Client: The target is the plasmid pRiA4b Orf3-like domain-containing protein, from bacteria.

Target sequence: MKNQIFKFRVSIDKRIYRVLEVKGGMSLYKFAETITKAYDFYFDHCFGFFNVTQGNIFDSEEVYELFTDLEDCESTPGAKGVKKEYVSAVFHPGKKMTFYFDYGDDWHFLTECLEVNEPNSQKKYPQVVEAKGKIEQYPIYDDEDEEDFDDDAFEEAINQR

Starting nanobody, numbered sequentially: QVQLVESGGGLVQAGGSLRLSCAASGFTLSPAFTWWYRQAPGKEREWVAAILLGGGSTWYADSVKGRFTISRDNAKNTVYLQMNSLKPEDTAVYYCNVIELRGRLEAKSYWGQGTQVTVSA

Predicted complex (target, then binder):
């Protein structure tokens, strides 16, 4: 399984997604980095994979999170790390998990394993095989809507949503 | 420099209530999240409740669901654990742990020294 190719759809919604092909031996840590690169995000925040995909992901009983791999850091009870867990050990066709990235901005990516195939010697892995939609990790805001609005208060209001 | 101070423990009869506080100094709780743990004599430390920054999501161990409520007051840099309908089995030292999110794939946990809760029959 580690040498096989796992195909994923990784989506924010129906209109914004990436289709990825990765080796089964890829760690969840490298998989997280691969997902962020496919979206042109910096890989700059803590993250986890959570089995709940509808509703509150923190009700999950199957959790893989970076905190478990950090020195001097507690993690969600029962969570496994991401540096020593592999894609092939966690995913199979039809399995979905939430990739949760950035505990401040709350990015949720539905991560669905579509199929497992033999490697193609003409391809390099990992790769993005389809990309739909564009979204920015750090958008530039225009202040026209809120006259005399405090920018610090605006950022606070966004975080409270 | 960084400190977490638990308070609010004490002796209470079964059925009673206590409110624990975990006050942070030397860093802000934003962004961070807080776990409450407890450890009874001769037992392993167990997780009790958690609250996440941002979304306000909360979590409870099955043994305390419906009886305990975790909350926060960002203005006071403090997290609370409201404990109702206390049972002798809830007797333990209660610890808070705070995870400070440092960005760049970094985080660090901080522990308080604990506060004793004793529930008499």

Consultant: All structures and effects here are computed predictions of the interface, not measurements.

Client: The first variant has S57->G and S109->K. Binder S57 has no stable contact, while S109 hydrogen-bonds to the backbone of target D72 and E74 and rests against C73 and E74. Does this weaken or strengthen the association?

Consultant: It is predicted to weaken it. The binder shifts, K109 lies against target F67, and the hydrogen bonds disappear. Losing that anchor probably outweighs the new contacts of binder F33. The starting design remains the reference.

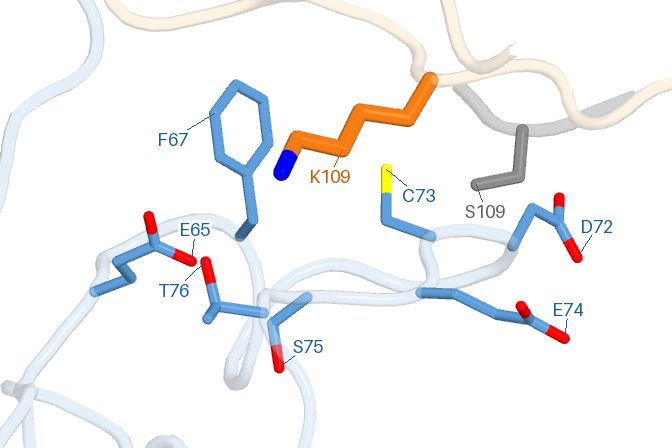
S109->K beside target F67 and D72 to T76, with the old side chain gray, the new one orange and target residues blue. Each close-up shows one of several predicted models, with close polar atoms joined by dashes; the text follows the consensus of the predictions, so the two can differ.

Client: Would you expect P31->Y with R104->D to help engagement? Binder P31 makes no lasting contact, and R104 only grazes target D44.

Consultant: Yes, it should help, by the prediction. D104 forms a backbone hydrogen bond with target D44, binder W47 reaches target T76, and Y31 stays unengaged. A backbone bond needs no particular side chain, so loop shape may matter more than charge. Both substitutions enter the reference.

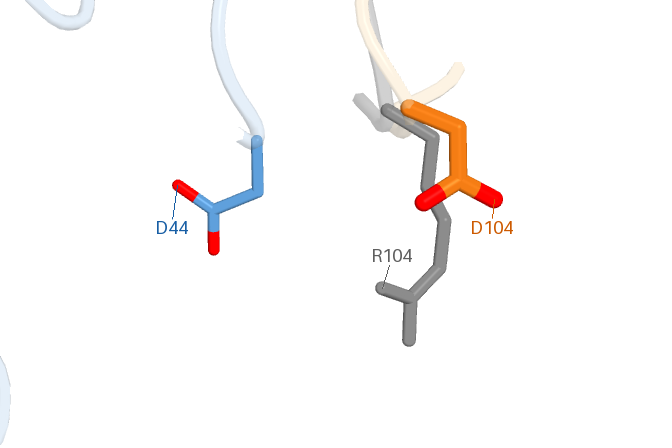
R104->D beside target D44.

Client: Is N97->F with S109->R a gain or a loss for binding? Binder N97 brushes target E74, and S109 holds the D72 to E74 stretch.

Consultant: Seemingly a large loss, with no reliable pose predicted. Both long, basic replacements of S109 accompany setbacks, suggesting that a small residue fits this loop better, although F97 could also be responsible.

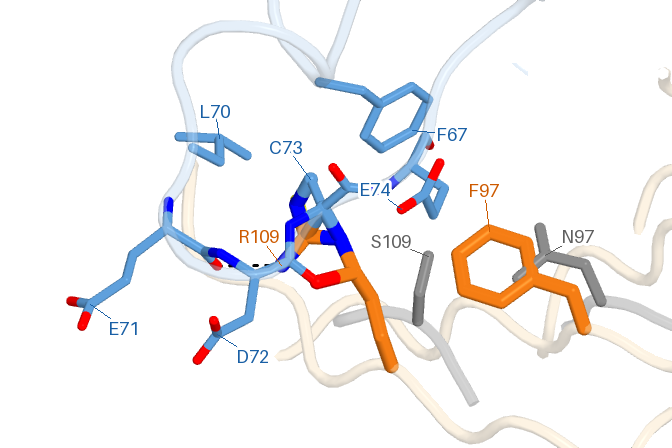
S109->R and N97->F near target F67 and L70 to E74.

Client: Can you tell me whether F33->R, G54->S and L101->F improve or worsen binding? Binder F33 touches target F58 and Y103, L101 touches F67 and Y103, and G54 has no regular partner.

Consultant: They worsen predicted binding considerably. R33 keeps target Y103 but loses F58, S54 skims G104, and F101 adds C46. A charge among aromatic rings may be costly, but the three effects are not separated.

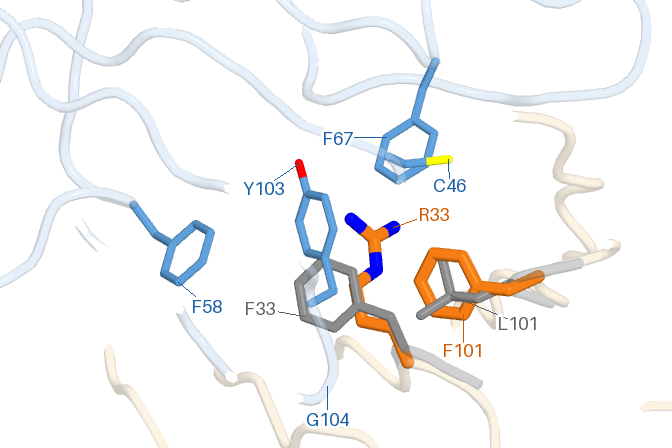
F33->R and L101->F near target C46, F58, F67 and Y103.

Client: Does combining F33->I, T58->Q and L101->F undermine what the reference does well? Binder F33 and L101 have those same aromatic partners, and T58 has no consistent contact.

Consultant: No, it builds on it in the prediction. I33 meets target F67 and Y103, F101 again adds C46, and the backbone of Q58 hydrogen-bonds to N56, although binder D104 loses its backbone bond. Since L101->F appears in both variants, the previous loss more likely involves R33 or S54. Hydrophobic side chains seem to suit this aromatic patch. All three carry forward.

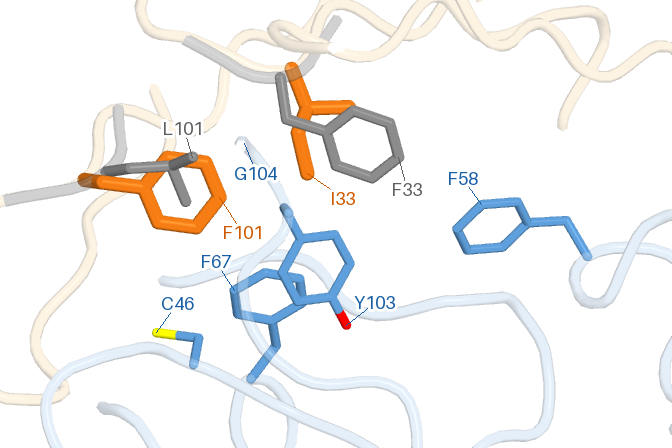
L101->F and F33->I near target C46, F58, F67 and Y103.

Client: Binder L105 nestles among target Y29, F43, H45, F47 and L66. Does the L105->F variant lose affinity?

Consultant: Yes, much of the predicted affinity is lost. F105 retains only target F43 and L66. This lone substitution suggests that the pocket selects for shape, with a rigid ring unable to settle where branched leucine does.

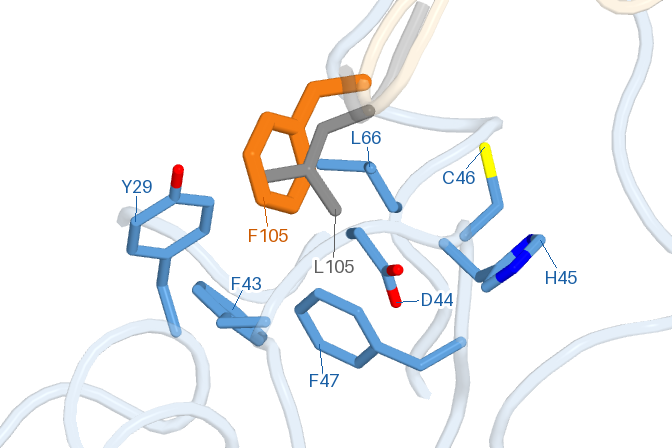
L105->F among target Y29, F43, H45, F47 and L66.

Client: Do I99->M, L105->T and E106->I weaken or strengthen the association? Binder I99 contacts target F67 and C73, L105 occupies its pocket, and E106 lightly touches C46 and L70.

Consultant: They are predicted to weaken it sharply, leaving no dependable pose. Smaller, polar threonine probably underfills the pocket, though the other substitutions may contribute.

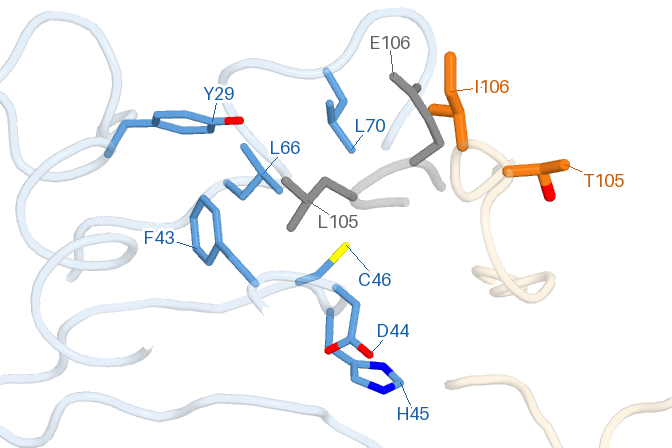
L105->T and E106->I, overlaid on the reference pose, near target F43, H45, C46, L66 and L70.

Client: Would you expect I33->L, G55->S and L105->G to help? Binder I33 leans on target F67 and Y103, G55 has no stable partner, and L105 is in the pocket.

Consultant: No, they should greatly hinder engagement, and the prediction finds no convincing pose. Glycine leaves nothing to fill the pocket and loosens the loop, making it the likeliest cause. L33 and S55 cannot be judged separately.

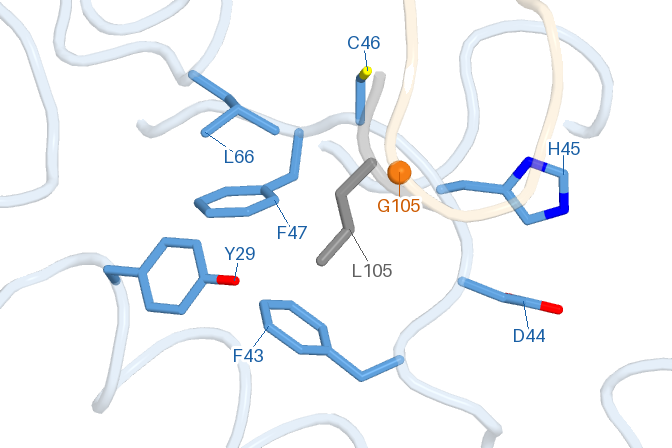
L105->G, overlaid on the reference pose, among target Y29, F43, H45, F47 and L66.

Client: Binder A107 sits against target F67. In your view, is A107->W a gain or a loss?

Consultant: Seemingly a heavy loss, as no trustworthy pose is predicted. Alanine's methyl group presumably occupies a tight space where tryptophan cannot fit.

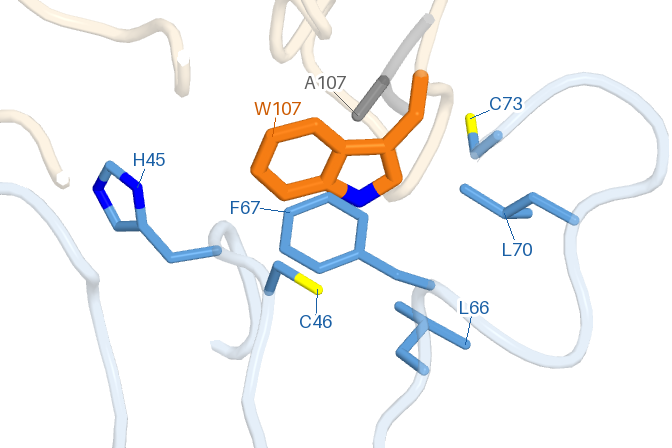
A107->W near target C46, L66, F67, L70 and C73.

Client: Do I99->N, L105->I and S109->G improve or worsen binding? Binder I99 touches target F67 and C73, L105 fills the pocket, and S109 bonds to D72 and E74.

Consultant: They worsen it greatly in the prediction. N99 gains a hydrogen bond to target E74's backbone but loses F67. I105 adds D44 but loses Y29 and F47, and G109 forfeits the hydrogen bonds. New polar contacts apparently cannot repay damage at three anchors.

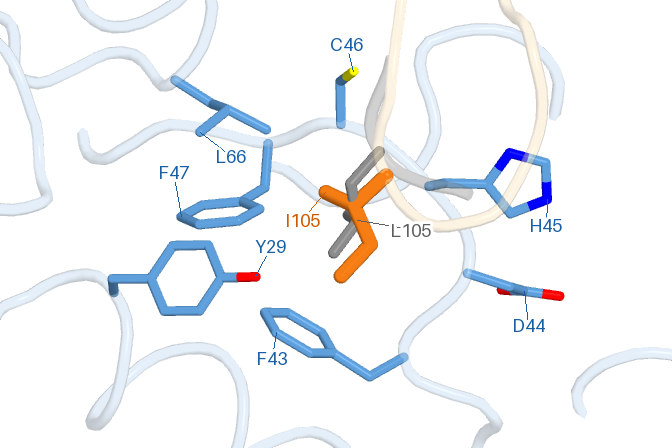
L105->I among target Y29, F43 to F47, and L66.

Client: Do L52->A, F101->Y and E106->L undermine the reference? Binder L52 touches target F58, F101 touches C46, F67 and Y103, and E106 skims C46 and L70.

Consultant: Yes, severely, with no credible pose predicted. Alanine may fall short of target F58, and tyrosine brings a hydroxyl into a largely nonpolar patch, but no single cause is established.

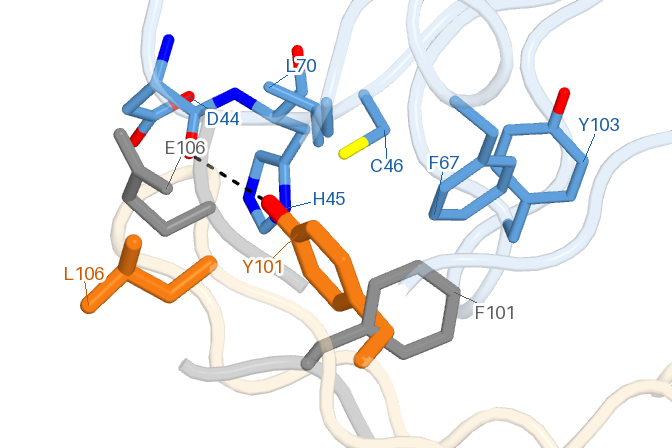
F101->Y and E106->L near target C46, F67, L70 and Y103.

Client: Does the variant with F101->Y and A107->S lose affinity? Both original binder residues touch target F67, with F101 also reaching C46 and Y103.

Consultant: Yes, predicted affinity falls steeply, and the pose is unresolved. Each substitution adds a hydroxyl near target F67, and burying either without a hydrogen-bond partner could be expensive.

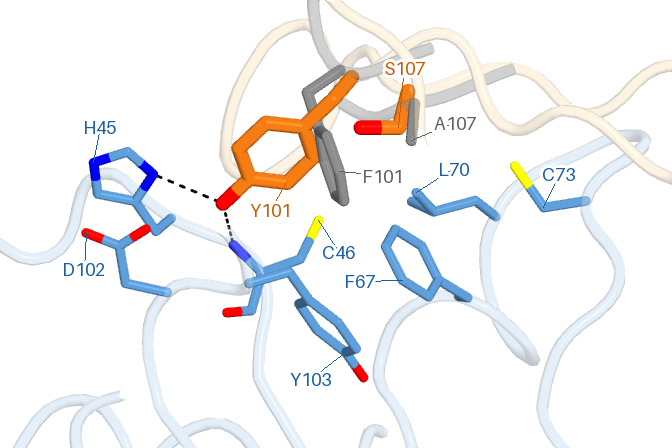
F101->Y and A107->S near target C46, F67, L70 and Y103.

Client: Binder G55 has no persistent contact. Does G55->N weaken or strengthen the association?

Consultant: It is predicted to strengthen it. N55 hydrogen-bonds to target D106, plausibly because its amide can donate to the carboxylate. Binder W35 and Y37 also meet target P77, while a few other contacts lapse, so some benefit may come from resettling. This becomes the reference.

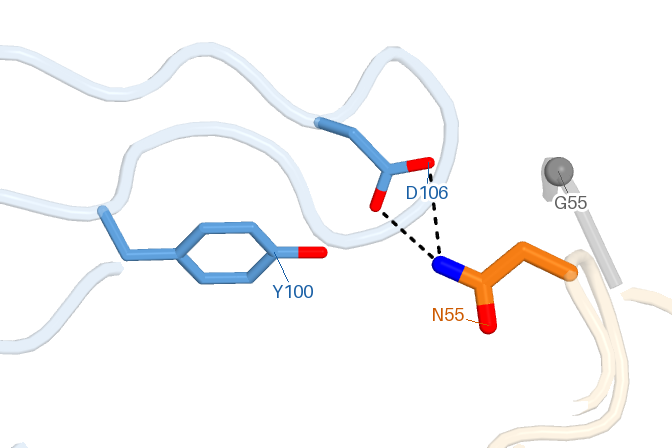
G55->N near target Y100 and D106.

Client: Would you expect W59->F, F101->V and L105->K to help? Binder W59 rests on target F58, F101 on F67 and Y103, and L105 on F43, H45, F47 and L66.

Consultant: No, they should hinder engagement badly, by the prediction. F59 keeps target F58, but V101 has no lasting contact. K105 hydrogen-bonds to F43's backbone yet loses F47. Reduced hydrophobic packing is a likely cause, and binder D62 also approaches the like-charged target D59.

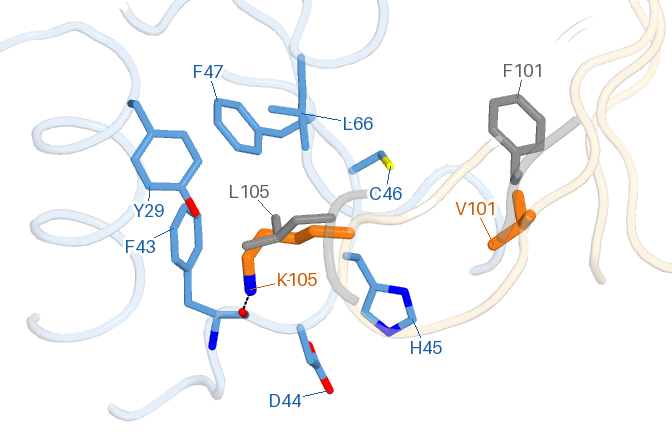
L105->K and F101->V near target Y29, F43, H45, F47 and L66.

Client: Binder L52 lies against target F58 and Y103. Is L52->E a gain or a loss?

Consultant: Seemingly a large loss in predicted binding. E52 hydrogen-bonds to target Y100 but gives up both aromatic contacts and sits near acidic D106, and the binder shifts. Lost packing and charge repulsion probably outweigh the new bond.

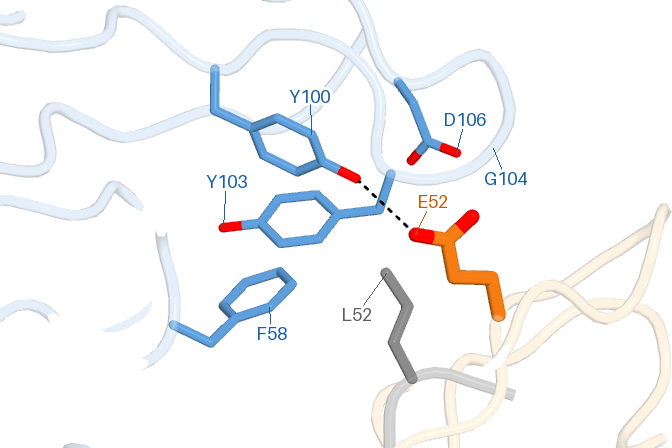
L52->E near target F58, Y100, Y103 and D106.

Client: Do I99->S, F101->Y and L105->F improve or worsen binding? Binder I99 touches target F67 and C73, F101 touches F67 and Y103, and L105 sits in the pocket.

Consultant: They markedly worsen predicted binding. S99 merely grazes target E74, Y101 trades Y103 for a hydrogen bond to E74's backbone, and F105 misses F47. Binder I33 and A107 also leave target F67. L105->F is already unfavorable alone, so the others' share is uncertain.

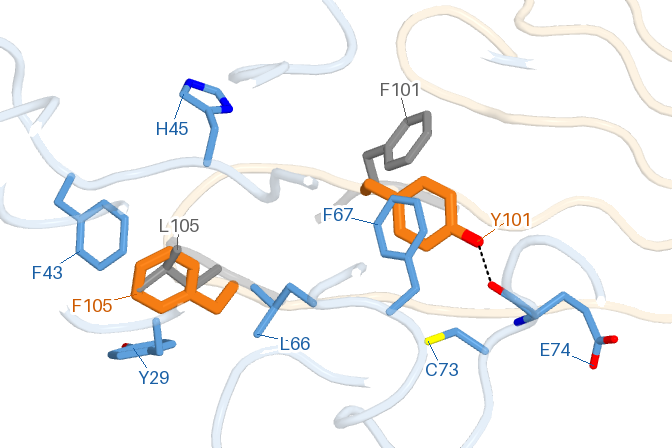
L105->F and F101->Y near target F43, H45, L66, F67 and E74.

Client: Which design is best overall?

Consultant: The current reference, carrying P31->Y, F33->I, G55->N, T58->Q, L101->F and R104->D. It is predicted to bind far better than the start, with a confidently modelled interface.

Final sequence: QVQLVESGGGLVQAGGSLRLSCAASGFTLSYAITWWYRQAPGKEREWVAAILLGNGSQWYADSVKGRFTISRDNAKNTVYLQMNSLKPEDTAVYYCNVIEFRGDLEAKSYWGQGTQVTVSA

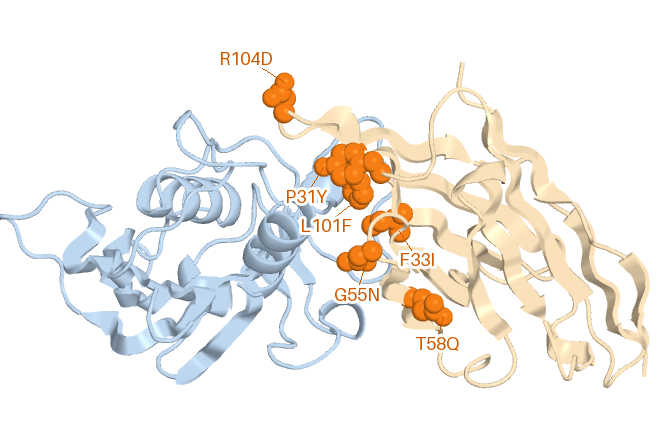
The final complex, with the target pale blue, the binder pale orange and side chains that differ from the start as orange spheres.

Client: What does this target want from a binder?

Consultant: The predictions favor a closely fitted hydrophobic center. In the binder's CDR3, L105 fills the pocket of target F43, H45, F47 and L66, and every variant replacing it fares much worse. Binder I33, I99, F101 and a small A107 surround target F67, while L52 and W59 cover target F58.

At the edges, they favor specific hydrogen bonds: binder S109 to the backbone of target D72 and E74, N55 to target D106, and the backbones of binder Q58 and D104 to target N56 and D44. Framework R45 adds a salt bridge to target E74.

The clearest things to avoid are an aromatic ring at binder position 105, bulk at 107 and an acid at 52. Evidence from combined substitutions also cautions against arginine at 33, polar residues at 99, tyrosine at 101 and long basic side chains at 109.